Researcher: The target is holo-[acyl-carrier-protein] synthase from a candidate division TA06 bacterium: MGITPKAGEEEIQVGIDLVEVGRVQRLIEKWGERFKRRVFTDGEIAFSETLKNKYQSYASRFCAKEALLKAIGTGLSHGVRWKDMEVVDDGRRKPSFSLEGRVAELVGERRVTLSLSHTSEYATAIVILS

The starting design is a 75-residue minibinder: NDDIDYLYAALARANGASIEEMKKIVKELIEYAKKKGNPELLKAAQELYKEVEENPDPEEAEKAFEEMVEFFESQ

In silico complex, binder last:
């Protein structure tokens, strides 16, 4: 039995993404600072570069942003920029988003819930707007 | 420039893509370019789609996609 949520009523929106860590690693290695600077905030880069498994961290953050874009449903075509989305991890709480610019306007006052999971080879993220 | 942000998202999907995945990625890029009203990007995406159809080699398709991204980023 399938349940289809009603469109356009500001109900719960969900996005999910799955990414190979190796894909993100190859992009960063090939494109270097161009890819990193375009996609990640200075805070995300600084945090990831402190880790032995930095590419897992980059892949997780990329995956989270993709999941958020899917939940919103607009993609990057409405003035949404990668660096207006920041995954924040302070070690005390679950990772969360700090949003600016157009993406913050599109989300509005809704709650953004983020959950991440990883293996050595994959990162996945789910985002719920509620 | 959010066109470049879009190209980087598409680039991540293009990495290791099959010919069928690349065709889908490029078709979506064509629709994006039409919606944004970016004629240079539209022309480049249409040419890339034609190249992928005429020479369905995944490695060459990925290389061509990467060259397109580099071109637009260098502007």
């Amino acid at each position: 039995m399938g349940i289809t949520p009603k469109a356009g009523e500001e109900e719960i929106q969900v996005g999910i993404d799955l990414v190979e860590v190796g894909r993100v690693q190859r992009l960063i290695e090939k494109w270097g600072e161009r890819f990193k600077r375009r996609v990640f905030t200075d805070g995300e880069i600084a945090f990831s570069e402190t880790l032995k498994n930095k590419y897992q961290s980059y892949a997780s953050r990329f995956c989270a942003k993709e999941a958020l874009l899917k939940a919103i449903g607009t993609g990057l075509s409405h003035g949404v920029r990668w660096k207006d989305m920041e995954v924040v991890d302070d070690g005390r709480r679950k990772p969360s988003f700090s949003l600016e610019g157009r993406v913050a306007e599109l989300v509005g006052e809704r709650r953004v819930t983020l959950s991440l999971s990883h293996t050595s080879e994959y990162a996945t993220a789910i985002v719920i707007l509620s | 420039n959010d066109d470049i942000d879009y190209l980087y998202a598409a680039l991540a999907r293009a990495n290791g893509a099959s010919i069928e995945e690349m065709k889908k990625i490029v078709k979506e890029l064509i629709e994006y370019a039409k919606k944004k009203g970016n004629p240079e990007l539209l022309k480049a995406a249409q040419e890339l789609y034609k190249e992928v159809e005429e020479n369905p080699d995944p490695e060459e398709a990925e290389k061509a996609f990467e060259e397109m991204v580099e071109f637009f980023e260098s502007q």

How does it sit?

Modeller: All structures and binding effects here are computed, not measured. The binder's first helix lies against target Leu27, Trp31, Phe35, Phe62 and Trp82, with its Asp5 forming a salt bridge to target Arg38. Its fourth helix covers target Trp31 and pairs glutamates with target Lys30 and Arg34.

Researcher: Is p.Ala12Tyr in the binder bad news for predicted binding?

Modeller: No, it is very good news. In the first helix, Ala12 touches only target Phe62. Tyrosine also reaches target Val19, Arg23, Val24 and Leu27, and hydrogen-bonds to the backbone of Glu20. It seems to fill a largely hydrophobic pocket while finding a polar partner. This becomes the best design so far, the reference until another mutant beats it.

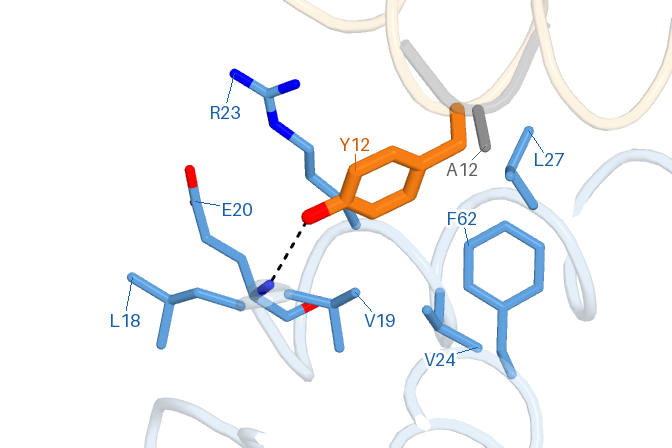
Binder p.Ala12Tyr, old side chain gray and new orange, with target residues including Glu20, Leu27 and Phe62 in blue. Each close-up shows one of several predicted models, with close polar atoms joined by dashes; the text goes by what most predictions agree on, which may be fewer bonds.

Researcher: How would you classify binding with p.Ala9Ile/p.Glu73Trp?

Modeller: Greatly decreased, in the prediction. Ile9 adds target Leu76 to alanine's contact with Trp82. In the fourth helix, Trp73 gains target Trp31 but gives up the salt bridge to Arg34. Binder Asp5 also loses a hydrogen bond to target Trp82, so the added bulk may disturb the fit.

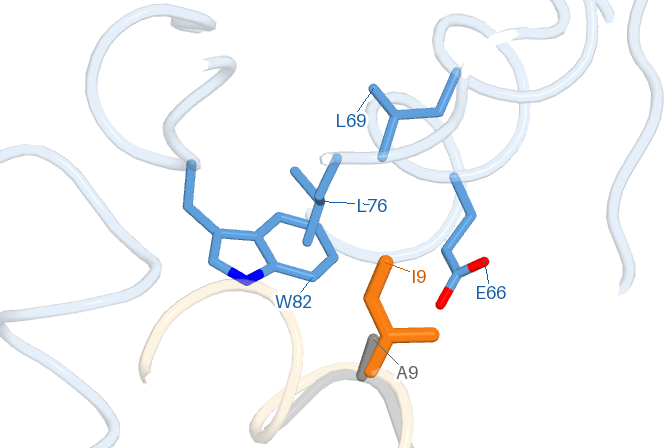
Binder p.Ala9Ile beside target Leu76 and Trp82.

Researcher: Could p.Tyr8Trp weaken the interaction?

Modeller: Yes, it is predicted to. Both rings lie against target Trp31, Arg34, Phe35 and Arg38, but tryptophan misses Val39, and binder Val69 loses target Trp31. The larger ring probably fits this spot less well.

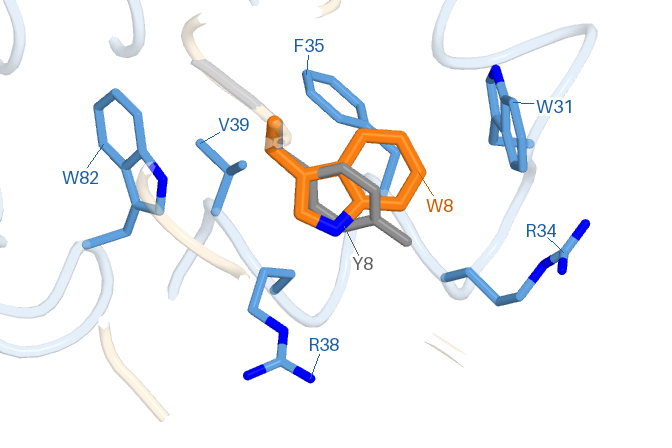
Binder p.Tyr8Trp among target Trp31, Arg34, Phe35 and Arg38.

Researcher: What consequence does p.Asp5Gln/p.Tyr6Leu have?

Modeller: Modelled binding becomes much weaker. Neutral Gln5 keeps the hydrogen bonds to target Trp82 but loses salt bridges to Arg38 and Arg81. Binder position 6 only grazes target Leu76 either way. Lost charge pairing may contribute, but the two mutations cannot be separated.

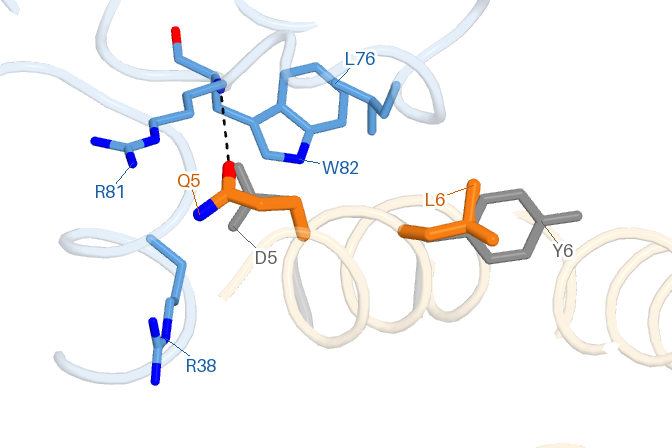
Binder p.Asp5Gln/p.Tyr6Leu with target Arg38, Leu76, Arg81 and Trp82.

Researcher: Is p.Ala9Val/p.Glu66Ile bad news?

Modeller: Yes, very bad for predicted binding. Binder Ala9 rests on target Trp82, and binder Glu66 touches target Trp31 and pairs with Lys30. Isoleucine cannot supply that charge, but the mutant has no reliable placement, so its contacts are unknown.

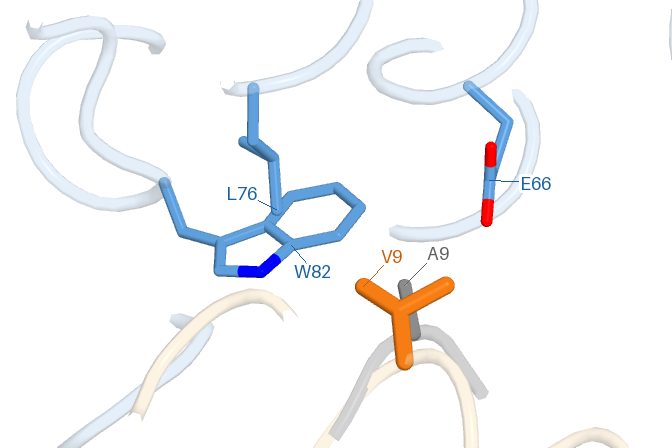
Binder p.Ala9Val near target Leu76 and Trp82.

Researcher: How would you classify p.Leu11Val/p.Glu73Asn?

Modeller: Predicted binding is sharply decreased. The shorter Val11 still touches target Trp31, while Asn73 trades the salt bridge to target Arg34 for a backbone hydrogen bond. Binder Asp5 and Tyr8 lose contacts with target Arg81 and Arg34 respectively, suggesting a wider loosening.

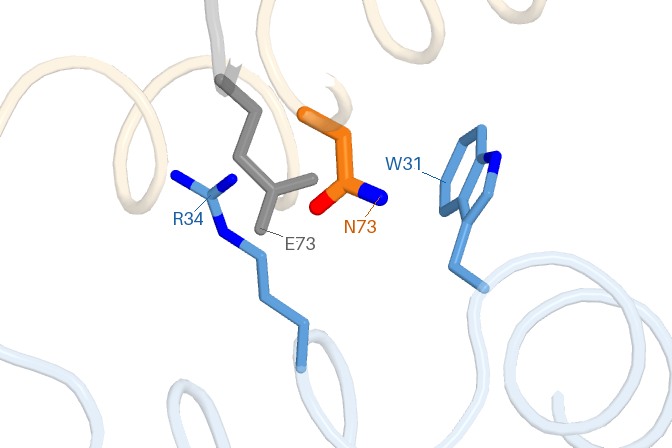
Binder p.Glu73Asn beside target Trp31 and Arg34.

Researcher: Could p.Asn15Met/p.Val69Leu weaken the interaction?

Modeller: Unlikely; the prediction is that it strengthens it. In the loop after the first helix, Asn15 contacts only target Arg23. Methionine gives up a hydrogen bond there but spans target Arg23, Arg26 and Leu27, plausibly because arginine stems offer nonpolar surface. Leu69 touches target Trp31, as valine does. Both mutations enter the best design so far.

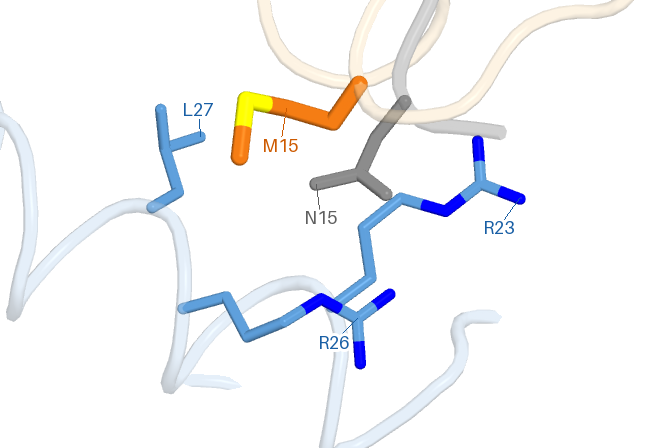
Binder p.Asn15Met with target Arg23, Arg26 and Leu27.

Researcher: What does p.Tyr6Ala/p.Leu11Lys do to binding?

Modeller: It is expected to become far weaker. Lys11 keeps leucine's contacts with target Leu27 and Trp31, but brings a positive charge onto that greasy patch and near target Lys30, which is probably costly. Ala6, like tyrosine, hardly meets target Leu76.

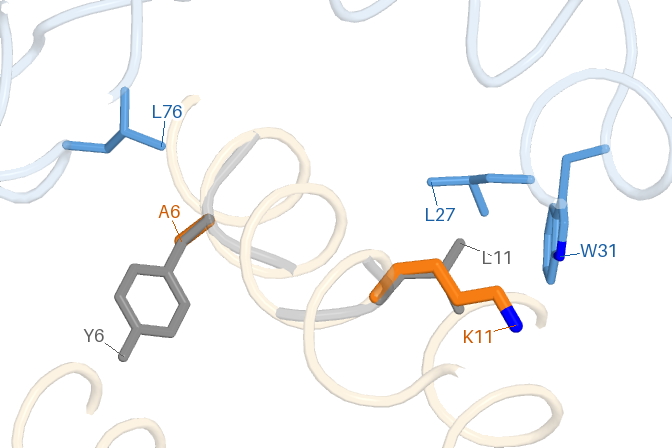
Binder p.Tyr6Ala/p.Leu11Lys with target Leu27, Trp31 and Leu76.

Researcher: Is p.Ile4Leu/p.Leu11Phe bad news?

Modeller: Yes, predicted binding falls. Leu4 lies on target Arg38 as isoleucine does. Phe11 keeps target Leu27 but loses Trp31, and binder Glu73 loses its salt bridges to target Arg34 and Arg38. A rigid ring may fit worse than leucine here.

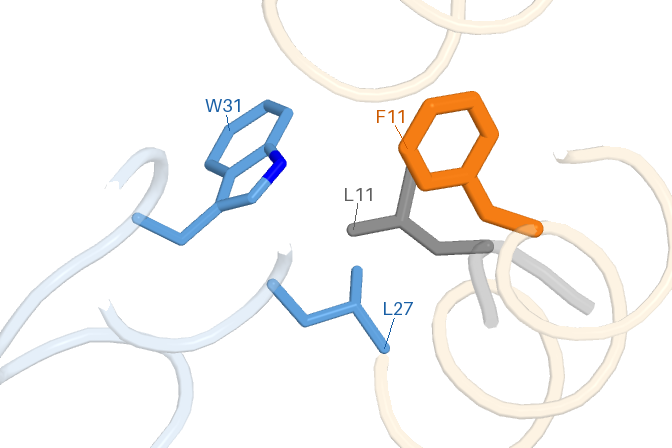
Binder p.Leu11Phe beside target Leu27 and Trp31.

Researcher: How would you classify p.Asp5Arg/p.Ala9Gly?

Modeller: Strongly decreased, as modelled. Arg5 forfeits the salt bridge to target Arg38 and puts like charge near Arg81. Gly9 lacks the methyl group that rests on target Trp82, and glycine tends to destabilize helices. Either could hurt.

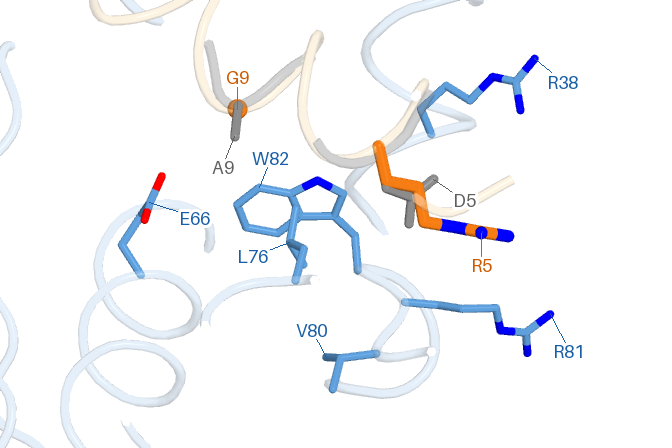
Binder p.Asp5Arg/p.Ala9Gly with target Arg38, Arg81 and Trp82.

Researcher: Could p.Asp2Glu/p.Tyr6Glu weaken the interaction?

Modeller: Yes, severely, according to the prediction. Binder Asp2 hydrogen-bonds to the backbone of target Gly79, while binder Tyr6 skims target Leu76. The mutant finds no trustworthy pose, so contacts cannot explain the drop.

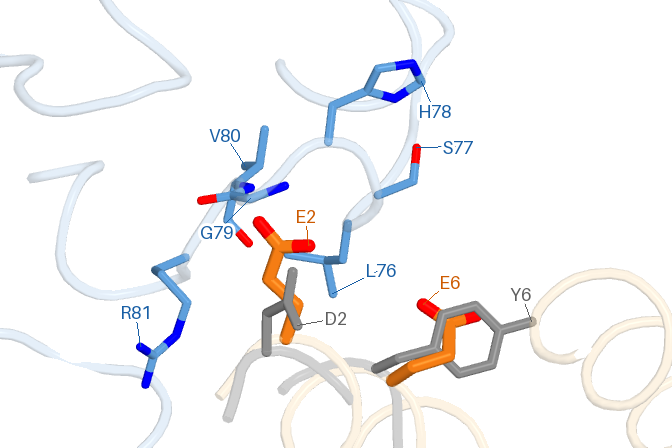
Binder p.Asp2Glu/p.Tyr6Glu laid onto the earlier design's pose, near target Leu76, Gly79 and Arg81.

Researcher: What consequence does p.Glu73Arg have?

Modeller: Computed binding becomes much weaker. Glutamate pairs with target Arg34 and Arg38, whereas arginine sets a positive charge against Arg34. Binder Glu70 loses its own bridge to that residue too. Repulsion is the likely cause.

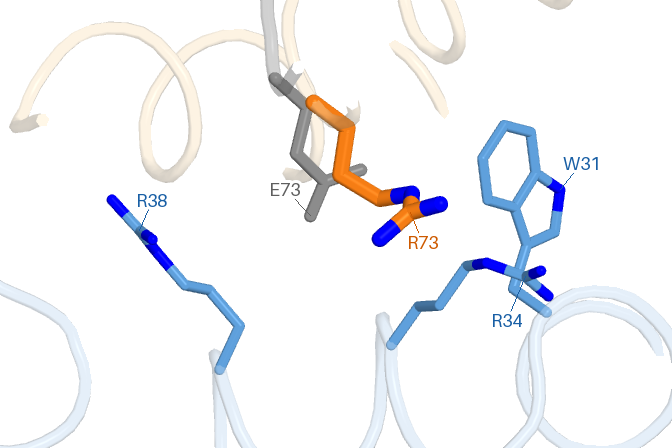
Binder p.Glu73Arg with target Trp31, Arg34 and Arg38.

Researcher: Is p.Ile4Phe/p.Arg13Asn bad news?

Modeller: Yes, modelled binding weakens. Phe4 takes isoleucine's place on target Arg38, and binder Glu73 loses its bridge to that arginine, perhaps because the ring intrudes. Binder position 13 only brushes target Arg23 before and after.

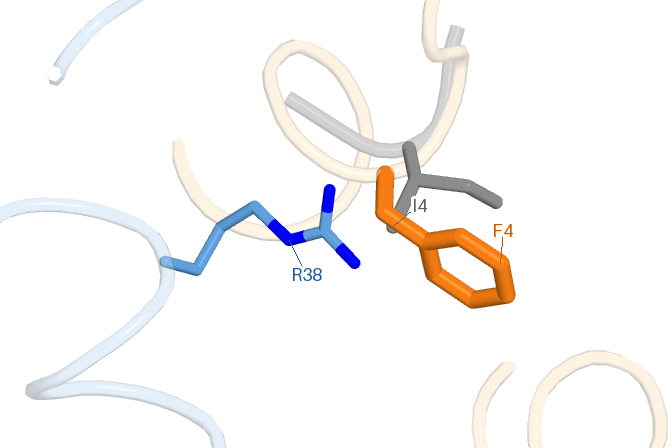
Binder p.Ile4Phe against target Arg38.

Researcher: How would you classify p.Asp5Gly/p.Arg13Glu?

Modeller: About unchanged in the prediction, so it is not carried forward. Gly5 keeps only a backbone hydrogen bond to target Trp82, and Glu13 remains peripheral. Binder Asp2 picks up target Arg81 and Trp82, which may compensate, as might a more negative charge near target Arg23. The bridge from binder Asp5 to target Arg38 thus looks dispensable here.

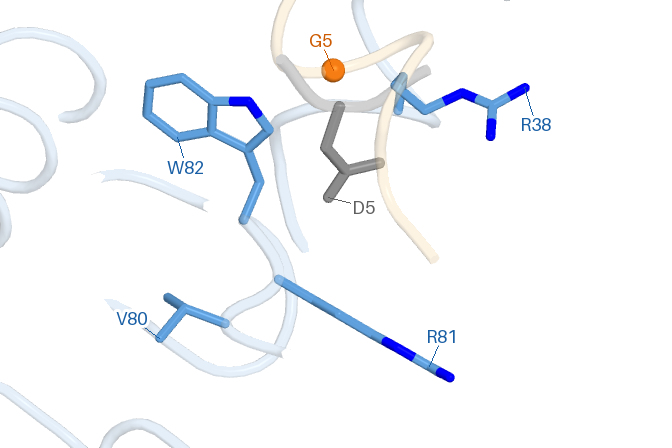
Binder p.Asp5Gly with target Arg38, Arg81 and Trp82.

Researcher: Could p.Tyr8Trp/p.Glu66Ile weaken the interaction?

Modeller: Yes, the predicted loss is large. Trp8 keeps tyrosine's neighbours, while Ile66 stays on target Trp31 but drops the salt bridge to Lys30. Binder Met15 loses target Arg26, and binder Leu69 loses target Trp31. Trp8 alone is less damaging in an earlier background, which hints that binder Glu66 matters.

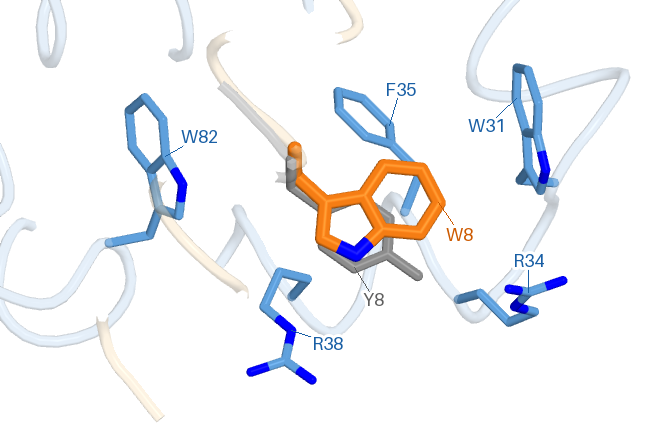
Binder p.Tyr8Trp with target Trp31, Arg34, Phe35 and Arg38.

Researcher: What consequence does p.Gly16Asp/p.Glu73Leu have?

Modeller: Predicted binding becomes stronger. Gly16, in the binder's loop, has no lasting target contact, but aspartate forms a salt bridge to target Arg26. Leu73 exchanges the bridges to target Arg34 and Arg38 for hydrophobic contact with Trp31, so a negative charge is apparently not required there. Neither mutation can take sole credit, and both join the best design so far.

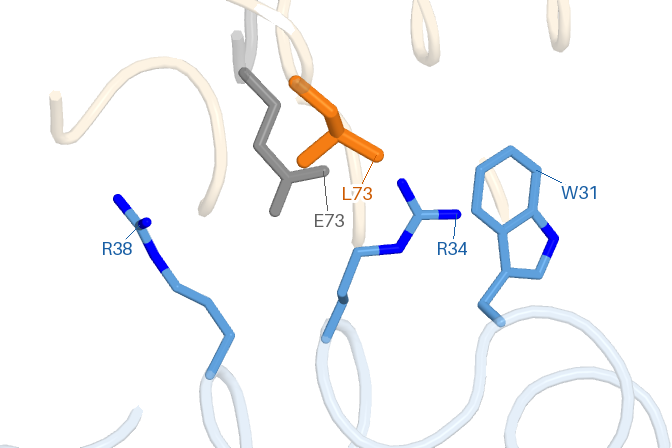
Binder p.Glu73Leu with target Trp31, Arg34 and Arg38.

Researcher: Is p.Met15Asp/p.Leu69Phe bad news?

Modeller: Yes, predicted binding drops steeply. Asp15 bridges to target Arg23 and Arg26 but abandons Leu27, and binder Asp16 loses its bridge to target Arg26. The adjacent aspartates may compete, at the expense of methionine's nonpolar cover. Phe69 stays on target Trp31, though its bulk could also contribute.

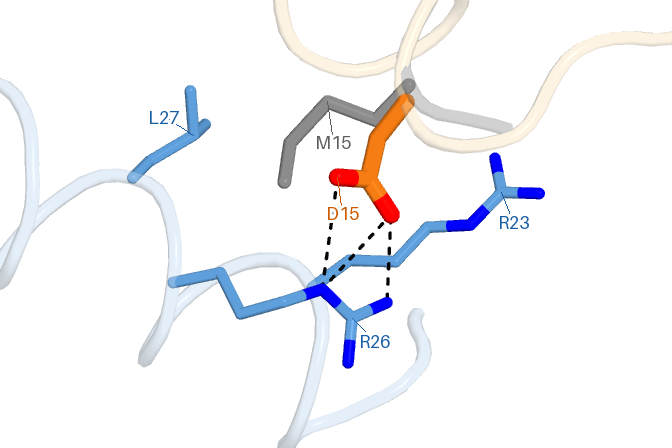
Binder p.Met15Asp with target Arg23, Arg26 and Leu27.

Researcher: Which design is best overall?

Modeller: The one with p.Ala12Tyr/p.Asn15Met/p.Gly16Asp/p.Val69Leu/p.Glu73Leu. It has a confidently modelled interface and is predicted to bind far better than the start: NDDIDYLYAALYRAMDASIEEMKKIVKELIEYAKKKGNPELLKAAQELYKEVEENPDPEEAEKAFEEMLEFFLSQ

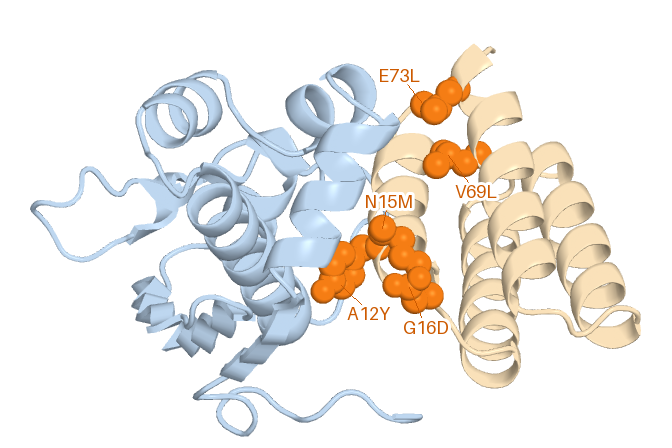
The final complex, target pale blue and binder pale orange, with side chains that differ from the start as orange spheres.

Researcher: What does this target want from a binder?

Modeller: The predictions favor a close-fitting hydrophobic core with acids around it. The clearest gain is tyrosine at binder position 12, reaching target Phe62, Leu27 and the Glu20 backbone. Binder position 8 prefers tyrosine to tryptophan against target Phe35.

Other preferences come from paired mutations and are less certain. They favor binder Leu11 and Met15 over target Leu27, binder Leu69 and Leu73 on target Trp31, binder Ile4 on target Arg38, and small binder Ala9 against target Trp82. Binder Asp16, Glu66 and Glu70 complement target Arg26, Lys30 and Arg34. Binder Asp5 pairs with target Arg38, although glycine is tolerated alongside binder Glu13.

The predictions disfavor positive charge near the target's arginines and lysines, especially at binder position 73 and probably at 5 and 11. Larger aromatic side chains at binder positions 4, 11, 69 and 73 appear only in poorer mutants, as do all replacements of binder Tyr6, despite its slight contact. Extra salt bridges are no guarantee of better predicted binding when hydrophobic contact is lost.